Interviewer: How does a binder grip a helical surface where greasy leucine and methionine side chains lie among acidic ones? This site belongs to a two-component response regulator from Erythrobacteraceae.

The target is: MKPRILLLEDEPLILMDLELSAEDLGCEPVLATRVDDALDVLEKDHDIAVAVLDFTLPENCNCIPVARELERRAVPYLLHSGDLDRLREAIRSLDAPIIPKPANGRTVIERAIGLIQREPQPT

The starting nanobody, numbered sequentially along its chain, is: EVQLQASGGGFVQPGGSLRLSCAASGADLSGYPMGWFRQAPGKEREFVSAIRTGRRVRHYYADSVKGRFTISRDNSKNTVYLQMNSLRAEDTATYYCAWNAGSYSALEFDYWGQGTQVTVSS

Folding the sequences together gives this model.
Amino acid sequence: MKPRILLLEDEPLILMDLELSAEDLGCEPVLATRVDDALDVLEKDHDIAVAVLDFTLPENCNCIPVARELERRAVPYLLHSGDLDRLREAIRSLDAPIIPKPANGRTVIERAIGLIQREPQPT
Amino acid sequence: EVQLQASGGGFVQPGGSLRLSCAASGADLSGYPMGWFRQAPGKEREFVSAIRTGRRVRHYYADSVKGRFTISRDNSKNTVYLQMNSLRAEDTATYYCAWNAGSYSALEFDYWGQGTQVTVSS
């Protein structure tokens, strides 16, 4: 069974890179471009094994609500963000790995796969 | 040598439609992402749309063109199309097609075609 990976990213080319990388690395990508969409996914899909969260989202939005829900469910995640200086305090409150933008989608997905506790691959 | 030929540009009134084509020659690029970008005078080149294949076909659009533009691909002709509907003056630009040839990032397009001009004006 392929691990399901939630990808929260609103930039189309970055999302394409992440999705393609996830598929190439044997994951089933589940895509969200907005916080509300990601939360809806988490409500309906209890098989999410790991998440990649873009912290820098369109104006007035960030990934914190999604991160808190993932934490509540004990689902590991990492942050993939480009505005680290502005977001430093909020990011510090989240105890998760951070991959600064830009980054190769394959590198991001490999790092996310390494967080999966069900087993660190493979089970 | 890989060559990309973009065509189908022209003059059109606001609300009109055009269909751009990008034909590739010199290699079979059917397994790689292709994209459309545009550049208006005095502005930076911007992403318009992309299509990839693989286990499933995916379509990507910039917010400014969602619902108006449709990207498609004919692998038997090694060609990608961009159907542009409900055109607006701000769509005026030189449109470039580009191809990712399996570089280390899907964000990097290795081959670029010559542009085709799209002009939307009353």
């Amino acid at each position: 069974m392929k691990p399901r990976i939630l990808l929260l990213e609103d930039e189309p080319l970055i999302l394409m890179d992440l999705e393609l990388s996830a598929e190439d690395l044997g994951c089933e990508p589940v895509l969200a471009t907005r916080v509300d969409d990601a939360l809806d996914v988490l409500e309906k899909d209890h098989d999410i094994a790991v998440a990649v969260l873009d912290f820098t989202l369109p104006e007035n939005c960030n990934c914190i609500p999604v991160a808190r829900e993932l934490e509540r469910r004990a689902v590991p995640y990492l942050l993939h963000s480009g505005d680290l200086d502005r977001l430093r305090e909020a990011i510090r409150s989240l105890d998760a790995p951070i991959i600064p933008k830009p980054a190769n989608g394959r590198t991001v997905i490999e790092r996310a796969i390494g967080l999966i506790q069900r087993e660190p691959q493979p089970t | 040598e890989v060559q990309l030929q973009a065509s189908g540009g022209g003059f059109v009134q606001p609300g009109g439609s055009l269909r751009l084509s990008c034909a590739a020659s010199g290699a079979d690029l059917s397994g790689y992402p292709m994209g459309w970008f545009r550049q208006a005078p005095g502005k930076e080149r911007e992403f318009v749309s992309a299509i990839r294949t693989g286990r499933r076909v995916r379509h990507y659009y910039a917010d400014s063109v969602k619902g108006r533009f449709t990207i498609s691909r004919d692998n038997s002709k090694n060609t990608v199309y961009l159907q542009m509907n409900s055109l607006r003056a701000e769509d005026t630009a030189t449109y470039y097609c580009a191809w990712n040839a399996g570089s280390y990032s899907a964000l990097e397009f290795d081959y670029w075609g010559q542009g085709t001009q799209v002009t939307v004006s009353s």

Designer: All structures and binding outcomes here are computational estimates, not measurements. Initially, the binder's framework residues F37, F47 and Y60 together cover target P12, L13 and M16. Its CDR2 arginines pair with target E19, E23 and E28, while CDR3 lies against L13, I14 and D17.

Interviewer: Is binding up, down or flat after the binder mutations A50E/R58N/F109N?

Designer: Far down, by prediction, with no reliable pose. In the parent sequence, A50 touches target M16, R58 pairs with E19, and F109 covers L13. Making two nonpolar contacts polar while removing a positive charge probably hurts, though the effects can't be separated.

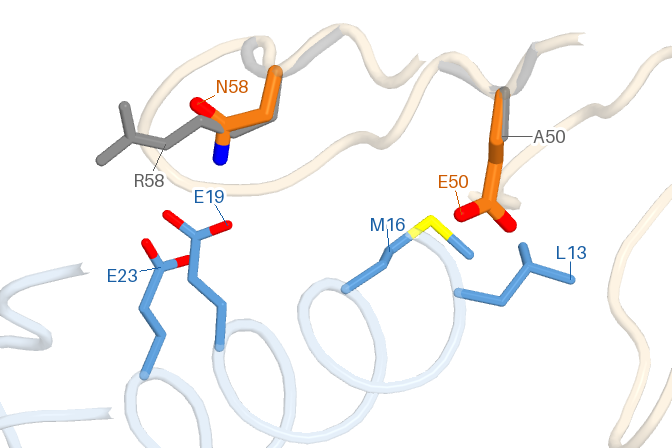
A50E/R58N overlaid on the earlier pose near target L13, M16 and E19, with old side chains gray, new ones orange and target residues blue. Here and below, any dashes link polar atoms that lie close in one sampled model; the text counts only contacts that most of the models share.

Interviewer: Would R58K/A106Y/L107T strengthen the grip?

Designer: Yes, predicted binding strengthens, and this becomes the parent sequence. K58 keeps the salt bridge to target E19. In CDR3, Y106 retains the backbone hydrogen bond to target D17, reaches L20 and hydrogen-bonds to D24. The smaller T107 gives up target I14, and binder A50 eases off M16. Tyrosine's reach plausibly helps, but three mutations arrive together.

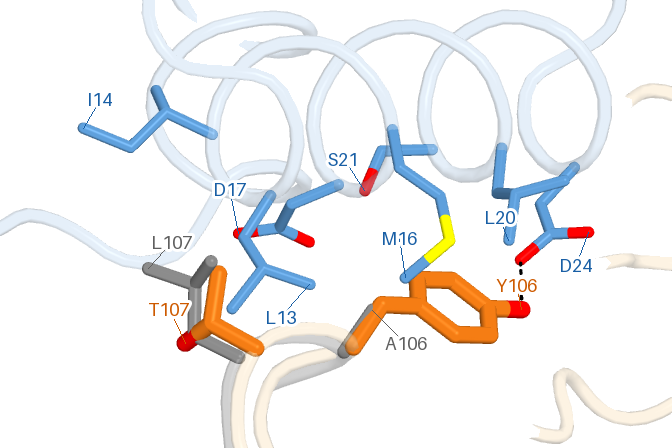
A106Y/L107T beside target L13, I14, D17, L20 and D24.

Interviewer: Would you expect N100G/Y106A/T107E to destabilise the complex?

Designer: Yes, likely severely; no convincing pose emerges. Alanine removes the side chain reaching target L20 and D24, and glutamate may be repelled by target D17. Binder N100 has no steady contact to lose, though glycine could loosen CDR3.

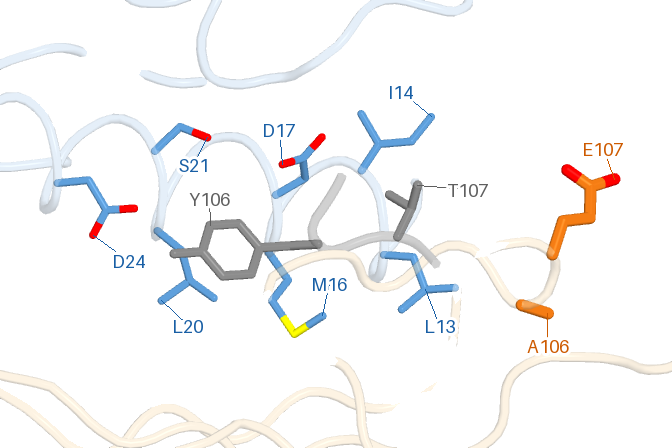
Y106A/T107E overlaid on the earlier pose near target L13, D17, L20 and D24.

Interviewer: Up, down or flat after Y106M alone?

Designer: Sharply down in the prediction, with the binder's placement uncertain. Methionine is hydrophobic but flexible, and offers neither a flat ring for target L20 nor a hydroxyl for D24, which may explain the drop.

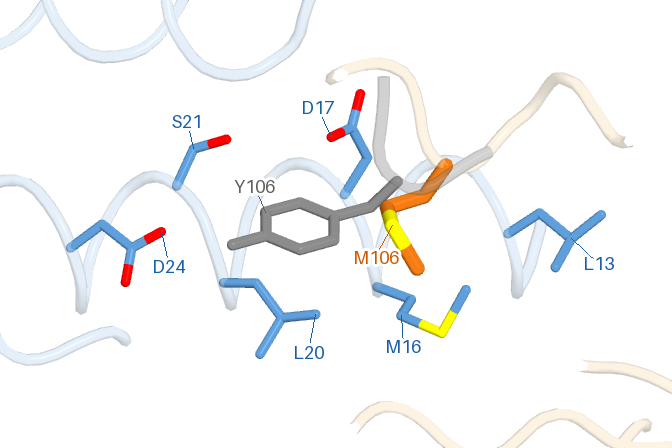
Y106M beside target D17, L20 and D24.

Interviewer: Would Y106L tighten the hold?

Designer: No, the modelled grip is far weaker, again without a dependable pose. Leucine could suit target L20, but its side chain cannot hydrogen-bond to D24. Greasy bulk alone seems a poor substitute for tyrosine.

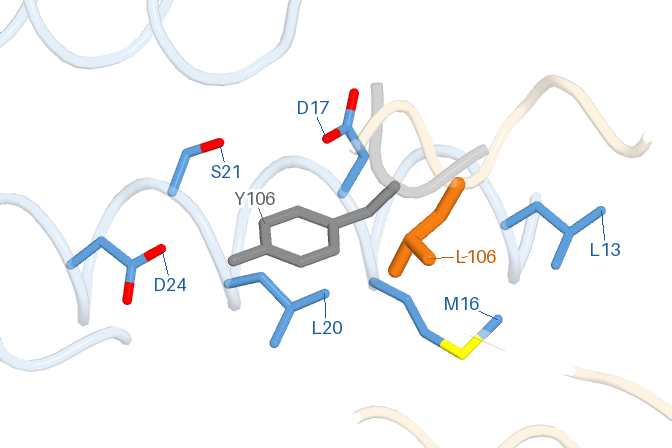
Y106L beside target D17, L20 and D24.

Interviewer: Should Y104K destabilise the complex?

Designer: No, the complex is likely stabilised, and K104 joins the parent sequence. The CDR3 tyrosine only grazes target N104, whereas the lysine makes a backbone hydrogen bond to it. Since that bond uses the backbone, the benefit may come from how the loop settles.

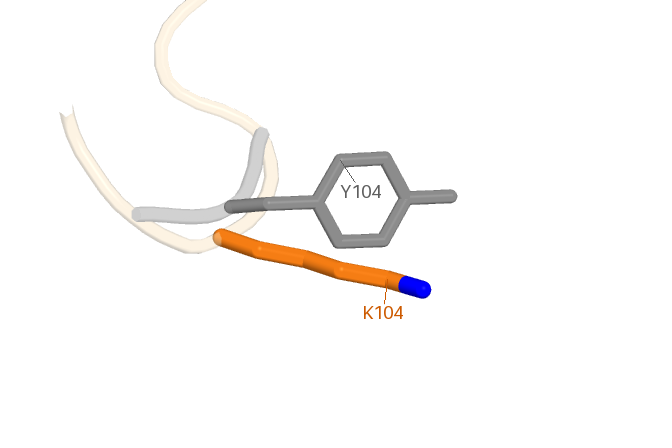
Y104K, with no target residue close enough to be drawn.

Interviewer: Does P33L/A50F/S105G send binding up, down or nowhere?

Designer: Down, as computed. L33 in CDR1 touches target M16 and L20 as proline does, and F50 reaches L13 and M16, but G105 loses serine's hydrogen bond to D17. Binder R52 switches from target E23 to D24 and Y60 gains L20, while K104 loses its backbone bond and T107 leaves L13. The added bulk may shift the whole interface.

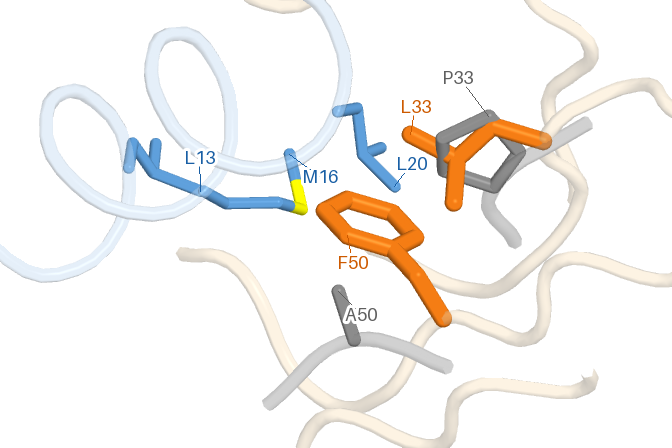
P33L/A50F beside target L13, M16 and L20.

Interviewer: Would V57T/Y106A improve the grip?

Designer: No, predicted binding weakens. Binder position 57 makes no lasting contact either way. A106 still touches target D17, but loses L20, D24 and both hydrogen bonds, making it the likelier cause.

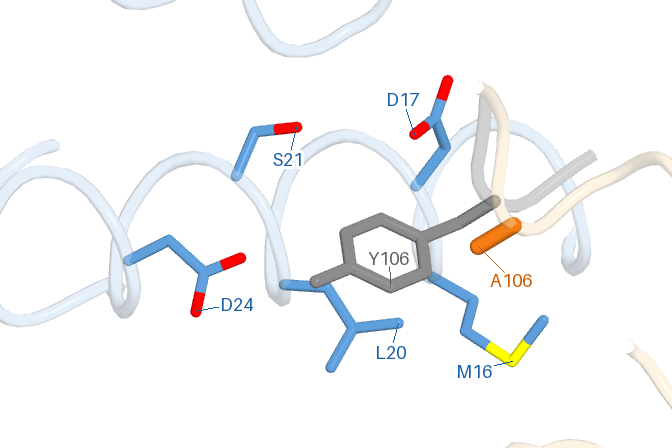
Y106A beside target D17, L20 and D24.

Interviewer: Would you expect a less stable complex with M34T/S105D?

Designer: No, it is predicted to be much more stable, so both mutations carry forward. The contacts don't readily explain this. T34 in CDR1, like the methionine, has no steady target contact. D105 trades a hydrogen bond to target D17 for a nearby like charge, and binder K104 loses its backbone bond. Binder R55 does gain a salt bridge to target D24, perhaps through loop rearrangement, but neither mutation can take the credit alone.

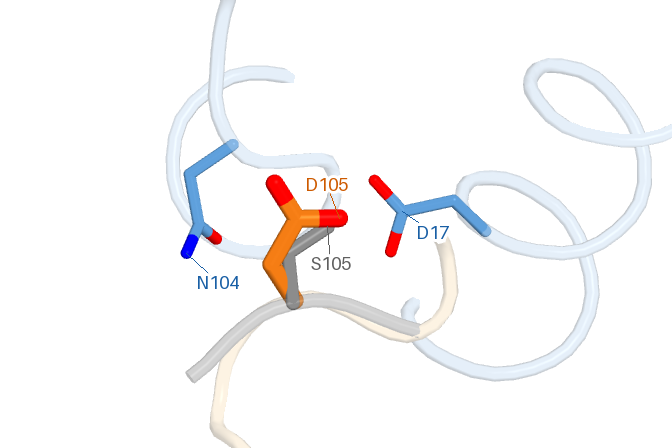
S105D beside target D17 and N104.

Interviewer: Up, down or flat for A50I?

Designer: Far down, in the model. Isoleucine touches target M16 just as alanine does, but binder F109 loses L13 and M16, and R55 loses D24. The branched side chain may wedge the surfaces apart.

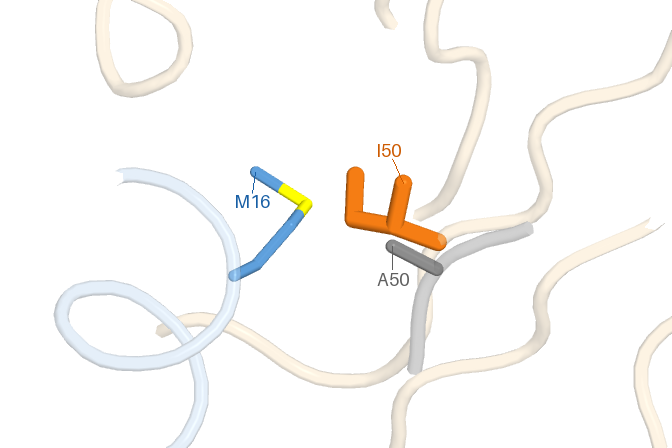
A50I beside target M16.

Interviewer: Would R55V/Y106S/T107V strengthen binding?

Designer: No, the expected grip is much weaker. V55 cannot pair with target D24, and S106 hydrogen-bonds to D17 but falls short of L20 and D24. V107 keeps threonine's contacts. Salt bridges from binder R56 to E28 and K58 to E23 also vanish, although R52 gains one to E19. Losing both partners of target D24 is a plausible cost.

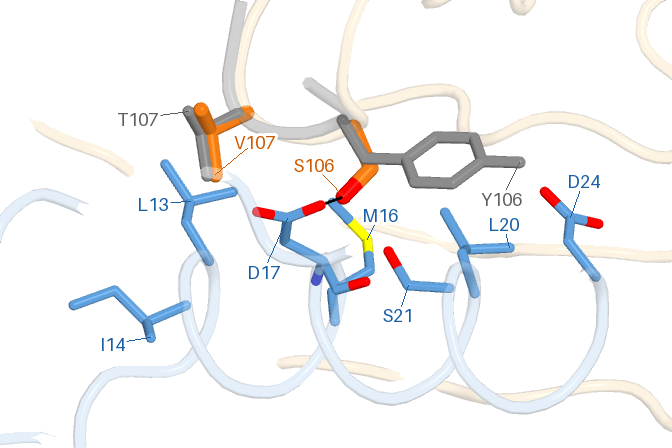
Y106S/T107V beside target L13, D17, L20 and D24.

Interviewer: Is R56Y likely to destabilise the complex?

Designer: Yes, the predicted loss is large. This CDR2 arginine pairs with target E28, whereas neutral tyrosine finds no steady partner. Binder R55 also loses D24 and F109 loses M16, suggesting that the charge pair steadies the wider interface.

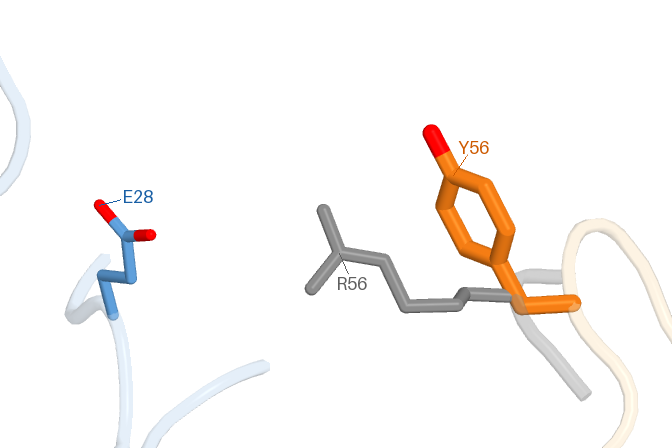
R56Y beside target E28.

Interviewer: And binding after A50M/K104T: up, down or flat?

Designer: Steeply down, by prediction. M50 still meets target M16, and T104 brushes D17 and N104, where lysine now has no steady contact. Binder R55 and R56 lose their salt bridges, and F109 leaves M16. Crowding at position 50 would fit the isoleucine result, though T104 may contribute.

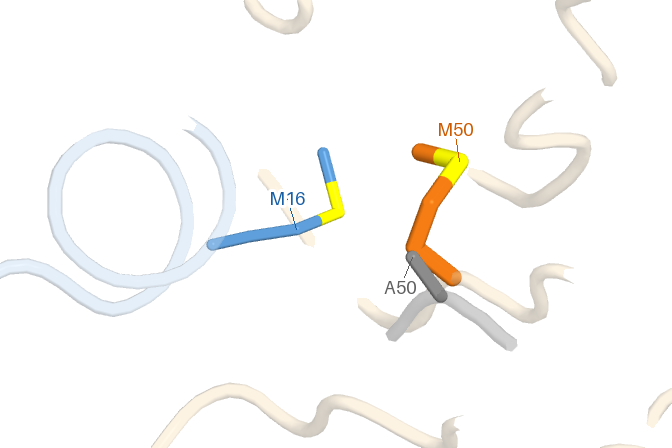
A50M beside target M16.

Interviewer: Would Y106L/T107I give a firmer grip?

Designer: No, modelled binding weakens greatly. L106 touches target D17 and L20 but not D24, while I107 keeps L13 and loses D17. Binder P33, R56 and F109 also lose L20, E28 and M16, respectively. Two purely nonpolar side chains seem ill matched to this partly acidic patch.

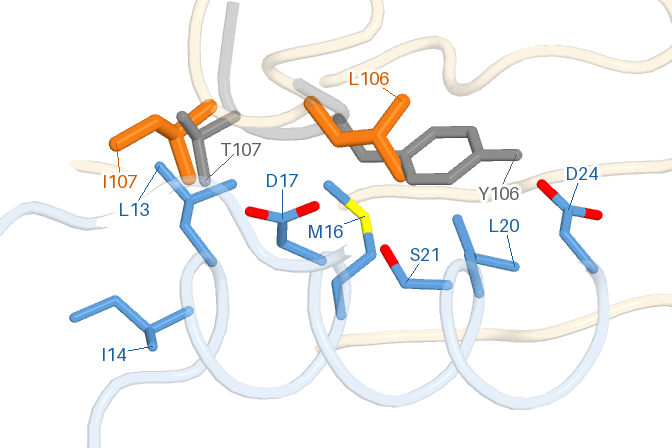
Y106L/T107I beside target L13, D17, L20 and D24.

Interviewer: Would you expect Y106R to destabilise the complex?

Designer: Yes, likely by a lot. Arginine touches target D17 and L20 and forms a salt bridge with D24, but the backbone bond to D17 disappears. Binder R55 loses D24, and F109 loses M16. The two arginines may compete, and charge apparently cannot replace tyrosine's shape.

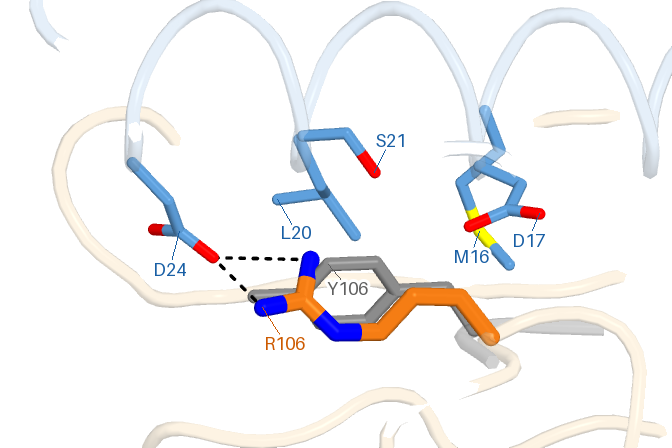
Y106R beside target D17, L20 and D24.

Interviewer: Which design comes out best overall?

Designer: The one carrying M34T/R58K/Y104K/S105D/A106Y/L107T, predicted to bind far better than the start, with a confidently modelled interface.

Its sequence is: EVQLQASGGGFVQPGGSLRLSCAASGADLSGYPTGWFRQAPGKEREFVSAIRTGRRVKHYYADSVKGRFTISRDNSKNTVYLQMNSLRAEDTATYYCAWNAGSKDYTEFDYWGQGTQVTVSS

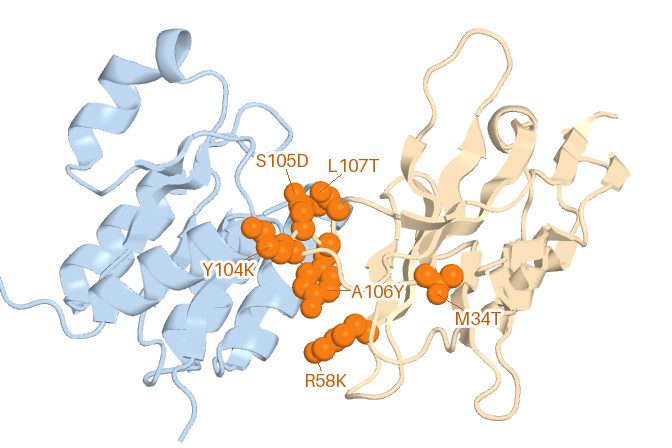
The final complex, with the target pale blue, the binder pale orange and side chains that differ from the start as orange spheres.

Interviewer: So what does this target want from a binder?

Designer: The predictions favor a close-fitting nonpolar centre bordered by positive charges. Binder P33, F47, A50, Y60, T107 and F109 cover target P12, L13, M16 and L20, while R52, R55, R56 and K58 meet the acidic E19, E23, D24 and E28. At binder position 106 they favor tyrosine, which combines packing against L20 with a hydrogen bond to D24. They also favor K104 and the T34/D105 pair, for less obvious reasons. They argue against enlarging A50, removing the charge at 56, or replacing Y106 with a small, aliphatic or positively charged side chain.